# Side-chain chemistry of an antibody Fv directed at a Frankia gtarii I36 protein

A binder at this site had to cover exposed aromatic and aliphatic side chains while also satisfying the polar groups among them. The target was a peptidase inhibitor family I36 protein from Frankia gtarii, or possibly one domain of it, and the site consisted largely of loops, which present backbone amides and carbonyls as well as side chains. All binding outcomes and structures described here were computed, and none was measured.

Target sequence: PAPGFSTAPTKSGRNDGGGSATHLDGVCNLYSTGDGDLCLWYFQKYWGSHADFYVSDNNLNNNTFSSLGIGQGSQVGNNAESAWNYDQHLTARVYTGVNSTGTWGTISPSSGGDFTSTFINNVESFIWT

Starting Fv: VH: EVKLEESGGGLVQPGGSMKLSCAASGFTLGDYDMDWVRQSPEKGLEWVAEIKPKLQNYATNYAESVKGRFTISRDDSRSVVYLQMNNLKPEDTGIYYCTGHLIPYWGQGTTLTVSS VL: DIVLTQSPASLAVSLGQRATISCRASESVKEGSRNYLNWFQQKAGQPPKFLIYAGSKTLSGVPARFSGSGSGTDFSLIIHPVEEDDTAVYFCQQYKTTEITFGGGTKLEIK

Predicted starting complex, target first:
Amino acid sequence: PAPGFSTAPTKSGRNDGGGSATHLDGVCNLYSTGDGDLCLWYFQKYWGSHADFYVSDNNLNNNTFSSLGIGQGSQVGNNAESAWNYDQHLTARVYTGVNSTGTWGTISPSSGGDFTSTFINNVESFIWT
Amino acid sequence: EVKLEESGGGLVQPGGSMKLSCAASGFTLGDYDMDWVRQSPEKGLEWVAEIKPKLQNYATNYAESVKGRFTISRDDSRSVVYLQMNNLKPEDTGIYYCTGHLIPYWGQGTTLTVSS
Amino acid sequence: DIVLTQSPASLAVSLGQRATISCRASESVKEGSRNYLNWFQQKAGQPPKFLIYAGSKTLSGVPARFSGSGSGTDFSLIIHPVEEDDTAVYFCQQYKTTEITFGGGTKLEIK
């Protein structure tokens, strides 16, 4: 399995391409500090099961949607249709390939929506910037 | 275990009012779009109302047949969804289910009968 | 509103055989790469039970004899082999639009 990954920018917690990210409990967190998760949903419009990510994740193919909803248990990589960045300061940069490869796009702090045609069901990693 | 439990149905005269409740447990209600769907022999399954979670500002939508008469609401801290029904008509008779967008569970339903 | 038309309204199938239930939408229920069409089973006196999502994906815990196919406007629910426990009404649902709509249902009986 791949080794863990550094987070950039510096968020605490574990980033492991072969494992789960911190807070994969099905809850999209926003802390009083303004730190928050990137959440990814199986369907557009934030519908269905979601997966929550506090730290950067360089291989979403090793993660599953964990919240209650249709799509629960499905692989996150290449299966997310919408996202919300709960972090109030950091931008989430999403990639179509694992390990920050391929085409990328950004999700600004406190923003999100349905993925465009380039990224819908096609995101495999992300980093905090 | 995931559970949705509707209550508050009963017999009511035309023009009357009733409030239904849906208690949710086993999941975080506040993260989900929630709906009321009703079922009658005459019309089958019919969507009634939707309320969105906090992320979408608790926005609501109603079927045209109930708009202006019904109000959907939620109290996420108590894990309950409500349906306030006013000016009830015989065609509102049916079994009312609480469910969510793409949640694989429906409640057992609560029966509303609107009859003189 | 997107109208969902199911056919047939009822069918009787011998134990072990194949049942095919059709659902046709008045306009496409596909958004992005996914079909926003579900299939439900409802046994007498019970609430609906979720079977198939996204047109063809089987919910965890649903027996493998249930499958869904189709895209856009034309969808099928297939039950093979049919078992005694499958006696129920089956209906499709679209949720592409705010106004969720349902098919009229198909009653399946085991001969």
């Amino acid at each position: 399995p791949a080794p863990g990954f550094s987070t950039a920018p510096t968020k605490s917690g574990r980033n492991d391409g072969g494992g789960s990210a911190t807070h994969l409990d099905g809850v999209c967190n926003l802390y009083s500090t303004g730190d928050g998760d990137l959440c990814l949903w199986y369907f557009q419009k934030y519908w269905g099961s979601h997966a929550d990510f506090y730290v950067s994740d360089n291989n979403l193919n090793n993660n599953t949607f964990s919240s209650l909803g249709i799509g629960q248990g499905s692989q996150v990589g290449n299966n997310a249709e919408s996202a919300w960045n709960y972090d109030q300061h950091l931008t989430a940069r999403v990639y179509t390939g694992v390990n920050s490869t391929g085409t990328w796009g950004t999700i600004s702090p406190s923003s999100g929506g349905d993925f465009t045609s380039t990224f819908i069901n096609n995101v495999e990693s992300f980093i905090w910037t | 275990e995931v559970k949705l439990e509707e209550s508050g149905g009963g017999l009511v005269q035309p023009g009357g009012s009733m409030k239904l409740s849906c208690a949710a447990s086993g999941f975080t209600l506040g993260d989900y779009d929630m709906d009321w769907v009703r079922q009658s022999p005459e019309k089958g399954l019919e969507w009634v109302a939707e309320i969105k979670p906090k992320l979408q500002n608790y926005a609501t939508n109603y079927a045209e047949s109930v708009k202006g008469r019904f109000t959907i609401s939620r109290d996420d801290s108590r894990s309950v969804v409500y349906l306030q029904m006013n000016n009830l008509k015989p065609e509102d008779t049916g079994i009312y289910y609480c469910t969510g967008h793409l949640i694989p569970y429906w409640g057992q339903g609560t029966t509303l009968t609107v009859s003189s | 509103d997107i109208v969902l038309t199911q056919s047939p309204a009822s069918l009787a199938v011998s134990l072990g055989q194949r049942a095919t239930i059709s659902c046709r939408a008045s306009e496409s229920v596909k958004e992005g790469s996914r079909n926003y069409l579900n299939w439900f089973q409802q046994k007498a006196g019970q609430p609906p039970k979720f079977l198939i999502y996204a047109g063809s994906k089987t919910l965890s815990g649903v027996p493998a004899r249930f499958s869904g196919s189709g895209s856009g406007t034309d969808f099928s629910l297939i039950i093979h082999p049919v078992e005694e426990d499958d006696t129920a009404v089956y209906f499709c649902q679209q949720y592409k639009t705010t106004e969720i709509t349902f098919g009229g249902g198909t009653k399946l009986e085991i001969k």

The prefixes H: and L: mark the binder's heavy and light chains, and unprefixed residues belong to the target. Numbering runs sequentially along each chain and follows no antibody scheme.

In the starting model, CDR-H3 lay across Trp47 and the Leu68–Ile70 loop, CDR-H2 met Tyr46 and Trp84, and CDR-L1 faced Tyr42, Phe43, Asn79, Glu81 and Asn121. Each mutant was built on the running best, initially this Fv, and compared with it.

## CDR-L1 and the centre of CDR-H3

With lysine in place of L:Arg34, predicted engagement of the target intensified. The CDR-L1 arginine had lain against Tyr42 and Phe43, hydrogen-bonded to Asn79, Asn121 and the Tyr42 backbone, and formed a salt bridge with Glu81. Lysine lacked the bridge but kept the rest and reached the Asn79 backbone, perhaps because its compact amine fitted well among these acceptors. It was carried forward.

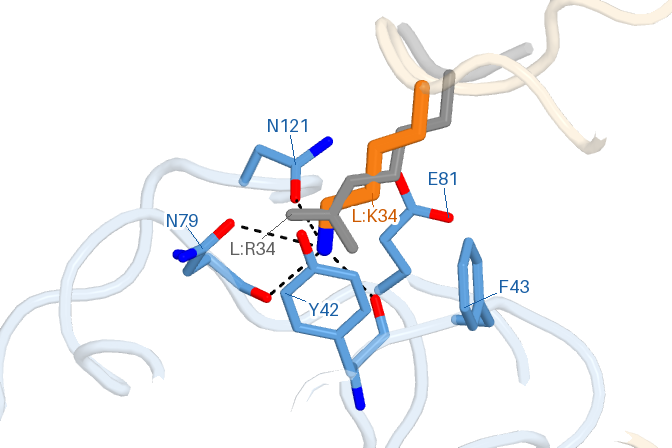
Lysine in place of L:Arg34 beside Tyr42, Phe43, Asn79, Glu81 and Asn121, with the old side chain gray, the new one orange and target residues blue. Dashes in these pictures mark polar contacts in a single prediction; the description keeps to bonds found in a majority of the models.

Compared with the running best, the binder carrying leucine in place of H:His101 and glutamate in place of L:Gly32 showed a loss of predicted affinity. The CDR-H3 histidine had rested on Trp47, whereas leucine found no stable partner. Glutamate gained contact with Ile120 and bonded to Asn121 through its own backbone. The lost Trp47 contact was a plausible cost, although neither mutation was isolated, and both were discarded.

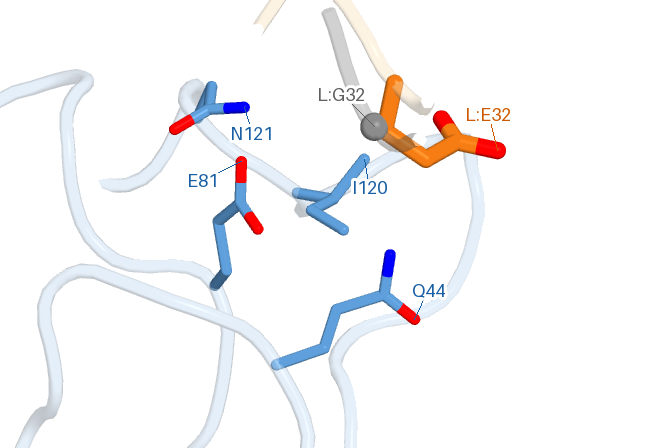
Glutamate in place of L:Gly32, with Gln44, Glu81, Ile120 and Asn121.

Given glutamate in place of H:Leu102, the binder was expected to bind about equally well. This CDR-H3 position gave up the leucine's contacts with Phe43 and the Ile70 side chain, but still touched Trp47 and Gly48 and kept its backbone-to-backbone hydrogen bond with Ile70. A fully hydrophobic side chain thus seemed unnecessary. The running best was unchanged.

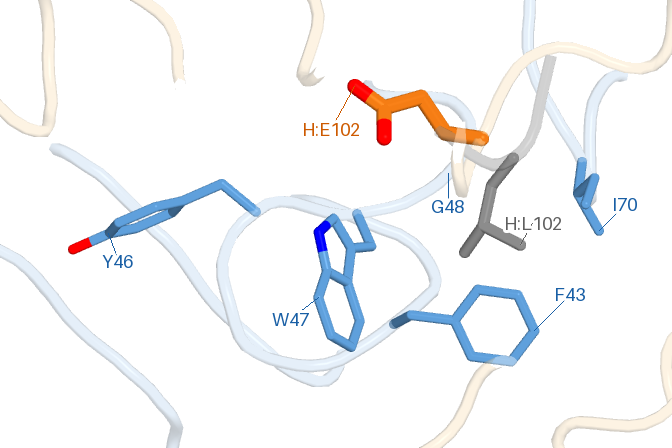
Glutamate in place of H:Leu102, among Phe43, Tyr46, Trp47, Gly48 and Ile70.

When methionine in place of H:His101 accompanied glutamate in place of H:Leu102, modelled engagement intensified. Methionine preserved the Trp47 contact, as might suit a flexible, polarizable side chain beside an indole, and glutamate now hydrogen-bonded to the Gly48 backbone. Since glutamate alone had been neutral, the gain probably required methionine, either for itself or through cooperation with its neighbour. Both were retained.

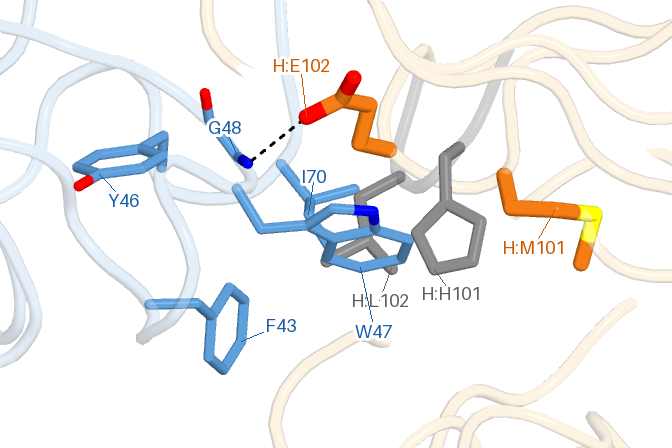
Methionine in place of H:His101 and glutamate in place of H:Leu102, with Phe43, Trp47, Gly48 and Ile70.

## The Phe43–Glu81 face and the surrounding loops

The binder carrying leucine in place of L:Tyr36 showed essentially no change in predicted affinity. Leucine maintained this CDR-L1 position's contact with Phe43 but could not reproduce the tyrosine's hydrogen bonds to Glu81 and the Gln44 backbone. New salt bridges, from L:Glu31 to Lys45 and from L:Lys34 to Glu81, may have compensated. Tyrosine was kept.

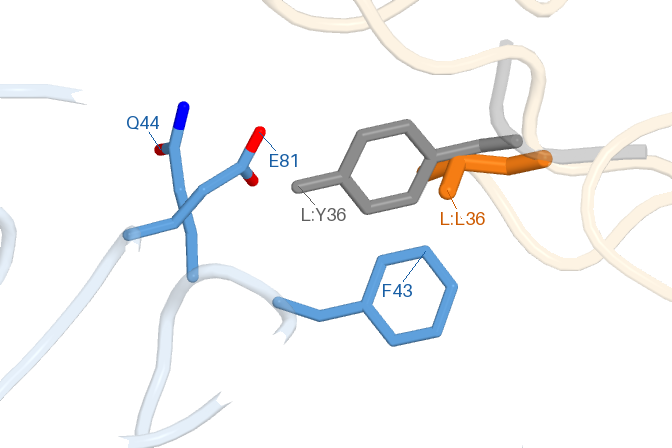
Leucine in place of L:Tyr36, near Phe43, Gln44 and Glu81.

With isoleucine in place of H:Pro53, leucine in place of H:Glu102, aspartate in place of L:Gly32 and tyrosine in place of L:Lys34, the binder was expected to bind far worse. Tyrosine touched only Phe43, abandoning the lysine's hydrogen bonds to Tyr42, Asn79 and Asn121. Leucine traded the Gly48 bond for nonpolar contacts, isoleucine in CDR-H2 grazed Tyr46, and aspartate found no partner. The dismantled polar network was the likeliest cause, although the mutations could not be separated. None was adopted.

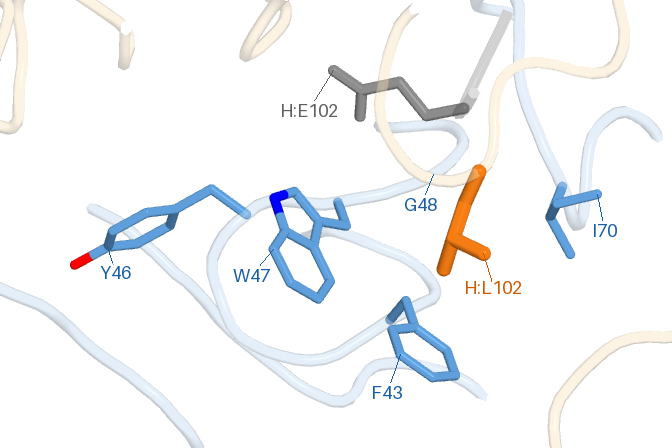
Leucine in place of H:Glu102, among Phe43, Tyr46, Trp47, Gly48 and Ile70.

The next mutant combined isoleucine in place of H:Pro53, glutamine in place of H:Tyr105, asparagine in place of L:Gly32 and arginine in place of L:Lys34, and its predicted engagement intensified. Arginine restored the Glu81 salt bridge. Asparagine, where glycine had made no lasting contact, met Ile120 and bonded through its backbone to Asn121, while L:Glu31 gained a hydrogen bond to Gln44. Isoleucine again only brushed Tyr46, and glutamine gave up a marginal Leu68 contact.

The set became the running best. A better-seated CDR-L1 may have been responsible, but no single mutation could be credited, particularly as lysine had earlier outperformed arginine.

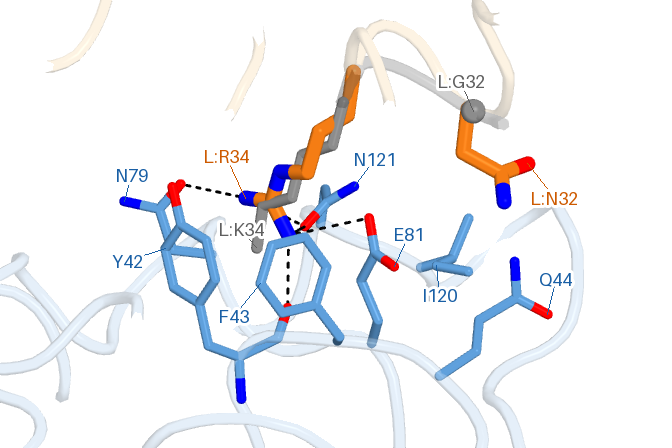
Arginine in place of L:Lys34 and asparagine in place of L:Gly32, with Tyr42, Phe43, Asn79, Glu81, Ile120 and Asn121.

Against this running best, the binder carrying leucine in place of L:Tyr36 and tyrosine in place of L:Lys96 showed no appreciable change in computed affinity. Leucine again kept Phe43 and lost the Glu81 hydrogen bond. Neither residue at L:96, in CDR-L3, engaged the target consistently, so the added ring appeared to have nothing to cover. The pair was set aside.

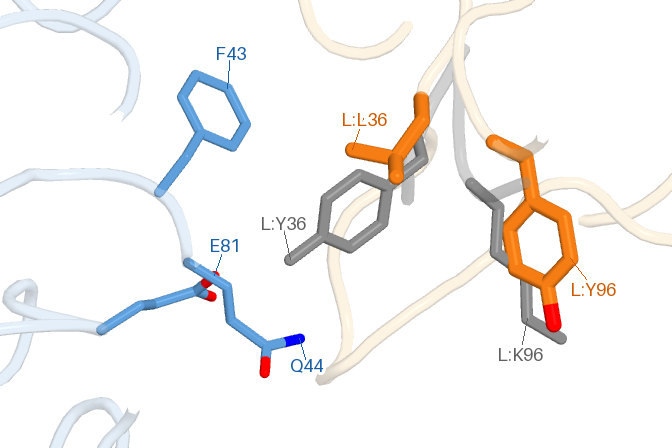
Leucine in place of L:Tyr36 and tyrosine in place of L:Lys96, with Phe43, Gln44 and Glu81.

## The Trp47–Ile70 surface and its margins

Given glycine in place of H:Glu102 and leucine in place of L:Thr58, the binder was expected to bind worse. Glycine retained the backbone bond to Ile70 but lost the Trp47 contact and the Gly48 hydrogen bond. L:58, in CDR-L2, stayed clear of the target with either side chain, which pointed to the glycine as the cause. Neither mutation was kept.

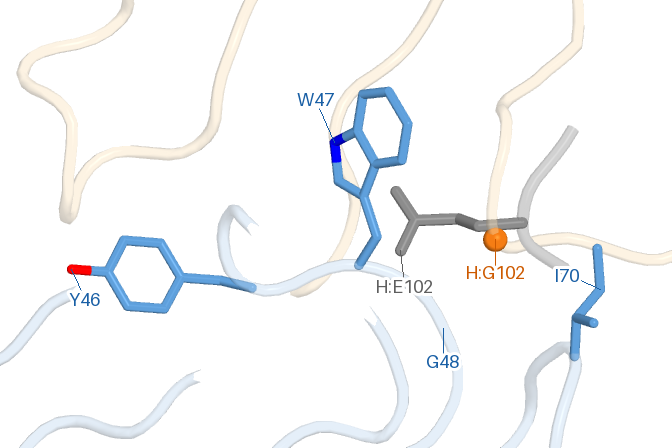
Glycine in place of H:Glu102, beside Tyr46, Trp47, Gly48 and Ile70.

With glycine in place of H:Glu102, valine in place of both H:Ile103 and H:Pro104, and phenylalanine in place of L:Tyr53, predicted engagement waned sharply. Even the backbone bond to Ile70 disappeared, and H:Val103 fell short of Leu68, although H:Val104 still touched Ile70. The framework phenylalanine kept Tyr42 and Ile70 but lost Gly71. Adding glycine while removing proline may have loosened CDR-H3, though individual effects were unresolved. The mutant was discarded.

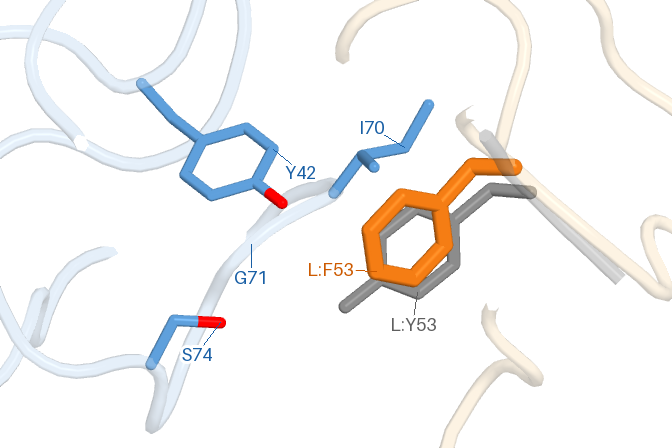
Phenylalanine in place of L:Tyr53, with Tyr42, Ile70, Gly71 and Ser74.

The binder carrying methionine in place of H:Leu55 and tryptophan in place of H:Glu102 showed a large loss of predicted affinity. In CDR-H2, methionine contacted Tyr46 and Trp84 as leucine had. Tryptophan reached Phe43, Trp47 and Gly48, but the Gly48 hydrogen bond vanished, H:Met101 left Trp47, and CDR-L1 lost bonds to Gln44 and Asn121. The bulky indole may have displaced its neighbours, although methionine could also have contributed. Both were dropped.

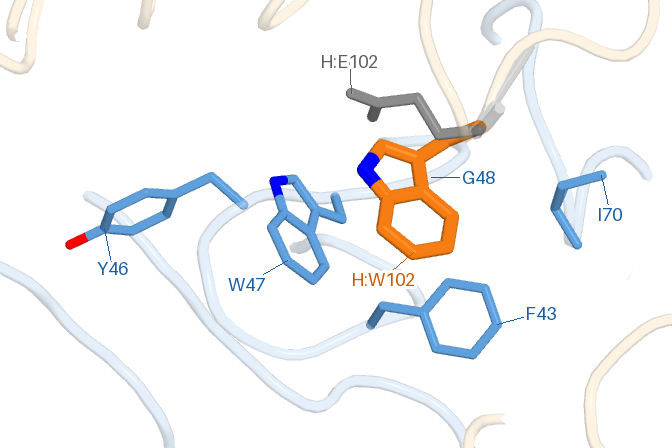
Tryptophan in place of H:Glu102, among Phe43, Tyr46, Trp47, Gly48 and Ile70.

With glycine in place of H:Glu102 as the sole mutation, the binder was expected to bind worse. The Ile70 backbone bond survived, but the interactions with Trp47 and Gly48 did not, and H:Asp33 also stopped resting against Trp47. This isolated the cost of removing the side chain, probably through poorer coverage of the indole and a more flexible loop. Glutamate stayed.

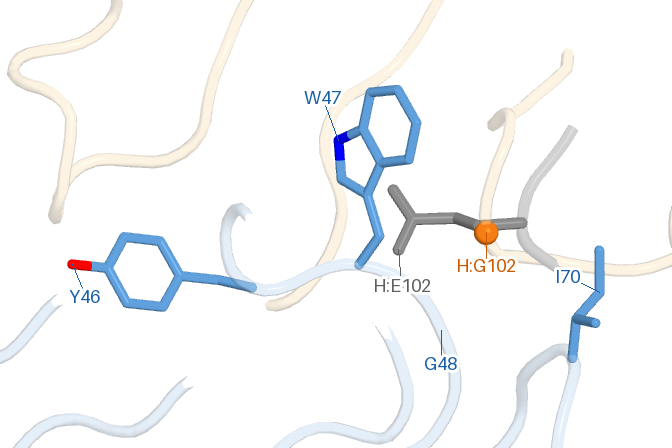
Glycine in place of H:Glu102, shown with Tyr46, Trp47, Gly48 and Ile70.

## Aromatic contacts of CDR-H2, CDR-H1 and the light chain

With phenylalanine in place of H:Leu55, modelled engagement waned sharply. The ring kept the leucine's contacts with Tyr46 and Trp84 and added Tyr86, so the local contacts did not explain the result. H:Glu102 lost its Gly48 hydrogen bond, hinting that the larger side chain had shifted the fit elsewhere. Leucine was retained.

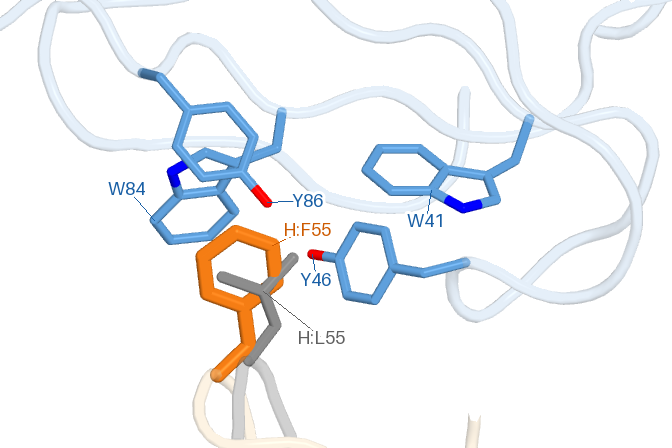
Phenylalanine in place of H:Leu55, with Trp41, Tyr46, Trp84 and Tyr86.

Relative to the running best, the binder carrying serine in place of H:Tyr32 and leucine in place of L:Tyr95 showed a large loss of predicted affinity. The CDR-H1 tyrosine had covered Leu68 and hydrogen-bonded to its backbone, and serine did neither. In CDR-L3, leucine kept Trp47 but no longer reached Phe43. Either missing ring could have mattered, and both tyrosines were kept.

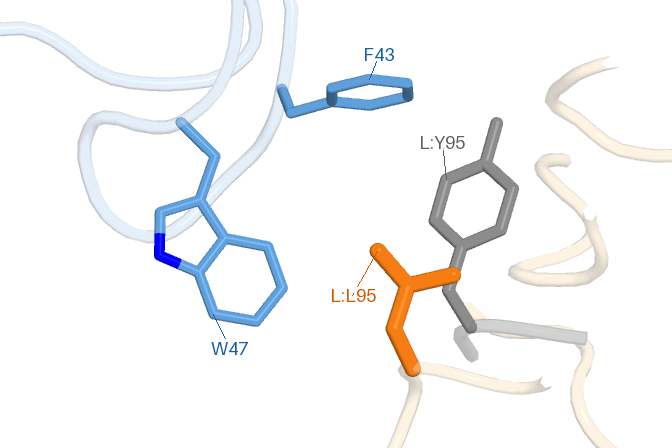
Leucine in place of L:Tyr95, beside Phe43 and Trp47.

Given leucine in place of L:Tyr36 on its own, the current running best was expected to bind about equally well. Once more the Phe43 contact persisted while the Glu81 hydrogen bond was lost. The recurring pattern suggested that the hydroxyl was dispensable, perhaps because Glu81 had a cationic partner at L:34. The mutation was not adopted.

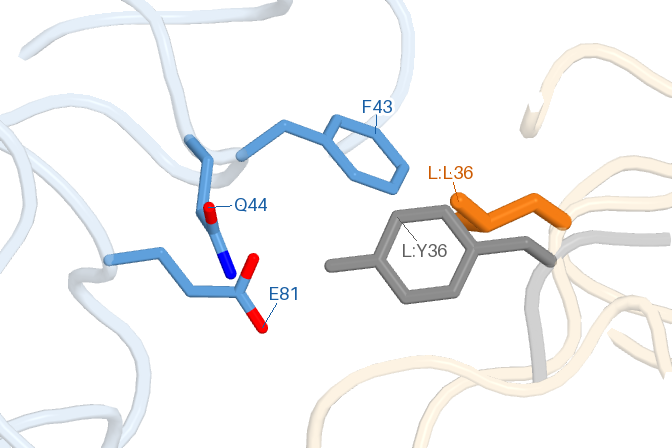
Leucine in place of L:Tyr36, shown with Phe43, Gln44 and Glu81.

With serine in place of L:Arg34 and phenylalanine in place of L:Tyr95, predicted engagement waned sharply. Serine hydrogen-bonded to Glu81 but lost the salt bridge and the contacts with Tyr42, Phe43, Asn79 and Asn121. Phenylalanine preserved the tyrosine's contacts with Phe43 and Trp47 and added Ile70, making serine the more probable, though unproven, cause. The running best stood.

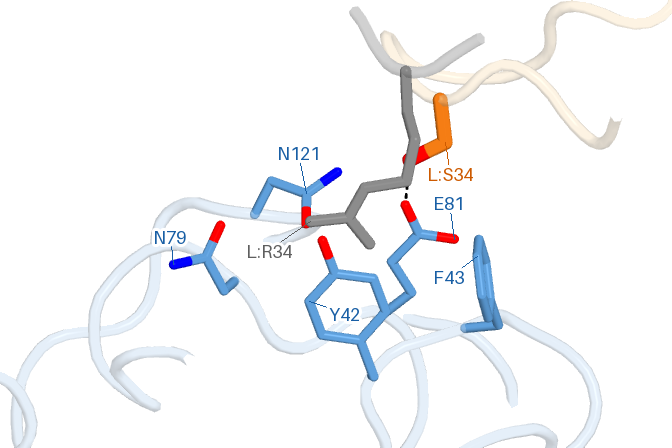
Serine in place of L:Arg34, with Tyr42, Phe43, Asn79, Glu81 and Asn121.

## The assembled interface

The best design overall carried H:Ile53, H:Met101, H:Glu102, H:Gln105 and L:Asn32, with L:Arg34 restored. It was predicted to bind far better than the starting Fv, and its interface was modelled with confidence.

Final Fv: VH: EVKLEESGGGLVQPGGSMKLSCAASGFTLGDYDMDWVRQSPEKGLEWVAEIKIKLQNYATNYAESVKGRFTISRDDSRSVVYLQMNNLKPEDTGIYYCTGMEIPQWGQGTTLTVSS VL: DIVLTQSPASLAVSLGQRATISCRASESVKENSRNYLNWFQQKAGQPPKFLIYAGSKTLSGVPARFSGSGSGTDFSLIIHPVEEDDTAVYFCQQYKTTEITFGGGTKLEIK

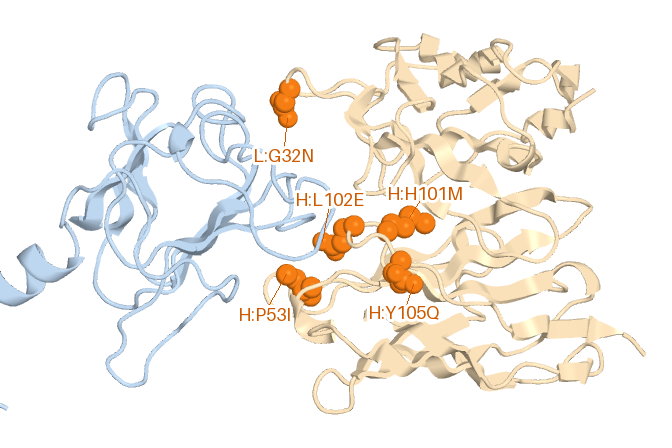
The whole final complex, with the target pale blue, the binder pale orange and side chains that differ from the start as orange spheres.

## What the target wanted from a binder

The predictions favored a long, cationic hydrogen-bond donor at L:34, either lysine or arginine, able to lie along Tyr42 and Phe43 and reach Asn79, Glu81 and Asn121. Around Trp47 they favored methionine at H:101 together with glutamate at H:102, which bonded to the backbones of Gly48 and Ile70. Leucine at H:55 suited Tyr46 and Trp84.

Evidence from combined mutations also supported keeping H:Tyr32 and H:Ile103 against Leu68, H:Pro104 against Ile70, an aromatic ring at L:95 across Phe43 and Trp47, and L:Asn32 beside Ile120. At L:36, either tyrosine or leucine served to cover Phe43.

The predictions disfavored glycine at H:102 and phenylalanine at H:55, each tested alone. Less certainly, they argued against tryptophan at H:102, leucine at H:101, and serine or tyrosine at L:34. Although the site was rich in aromatic residues, adding rings to the binder brought no predicted gain.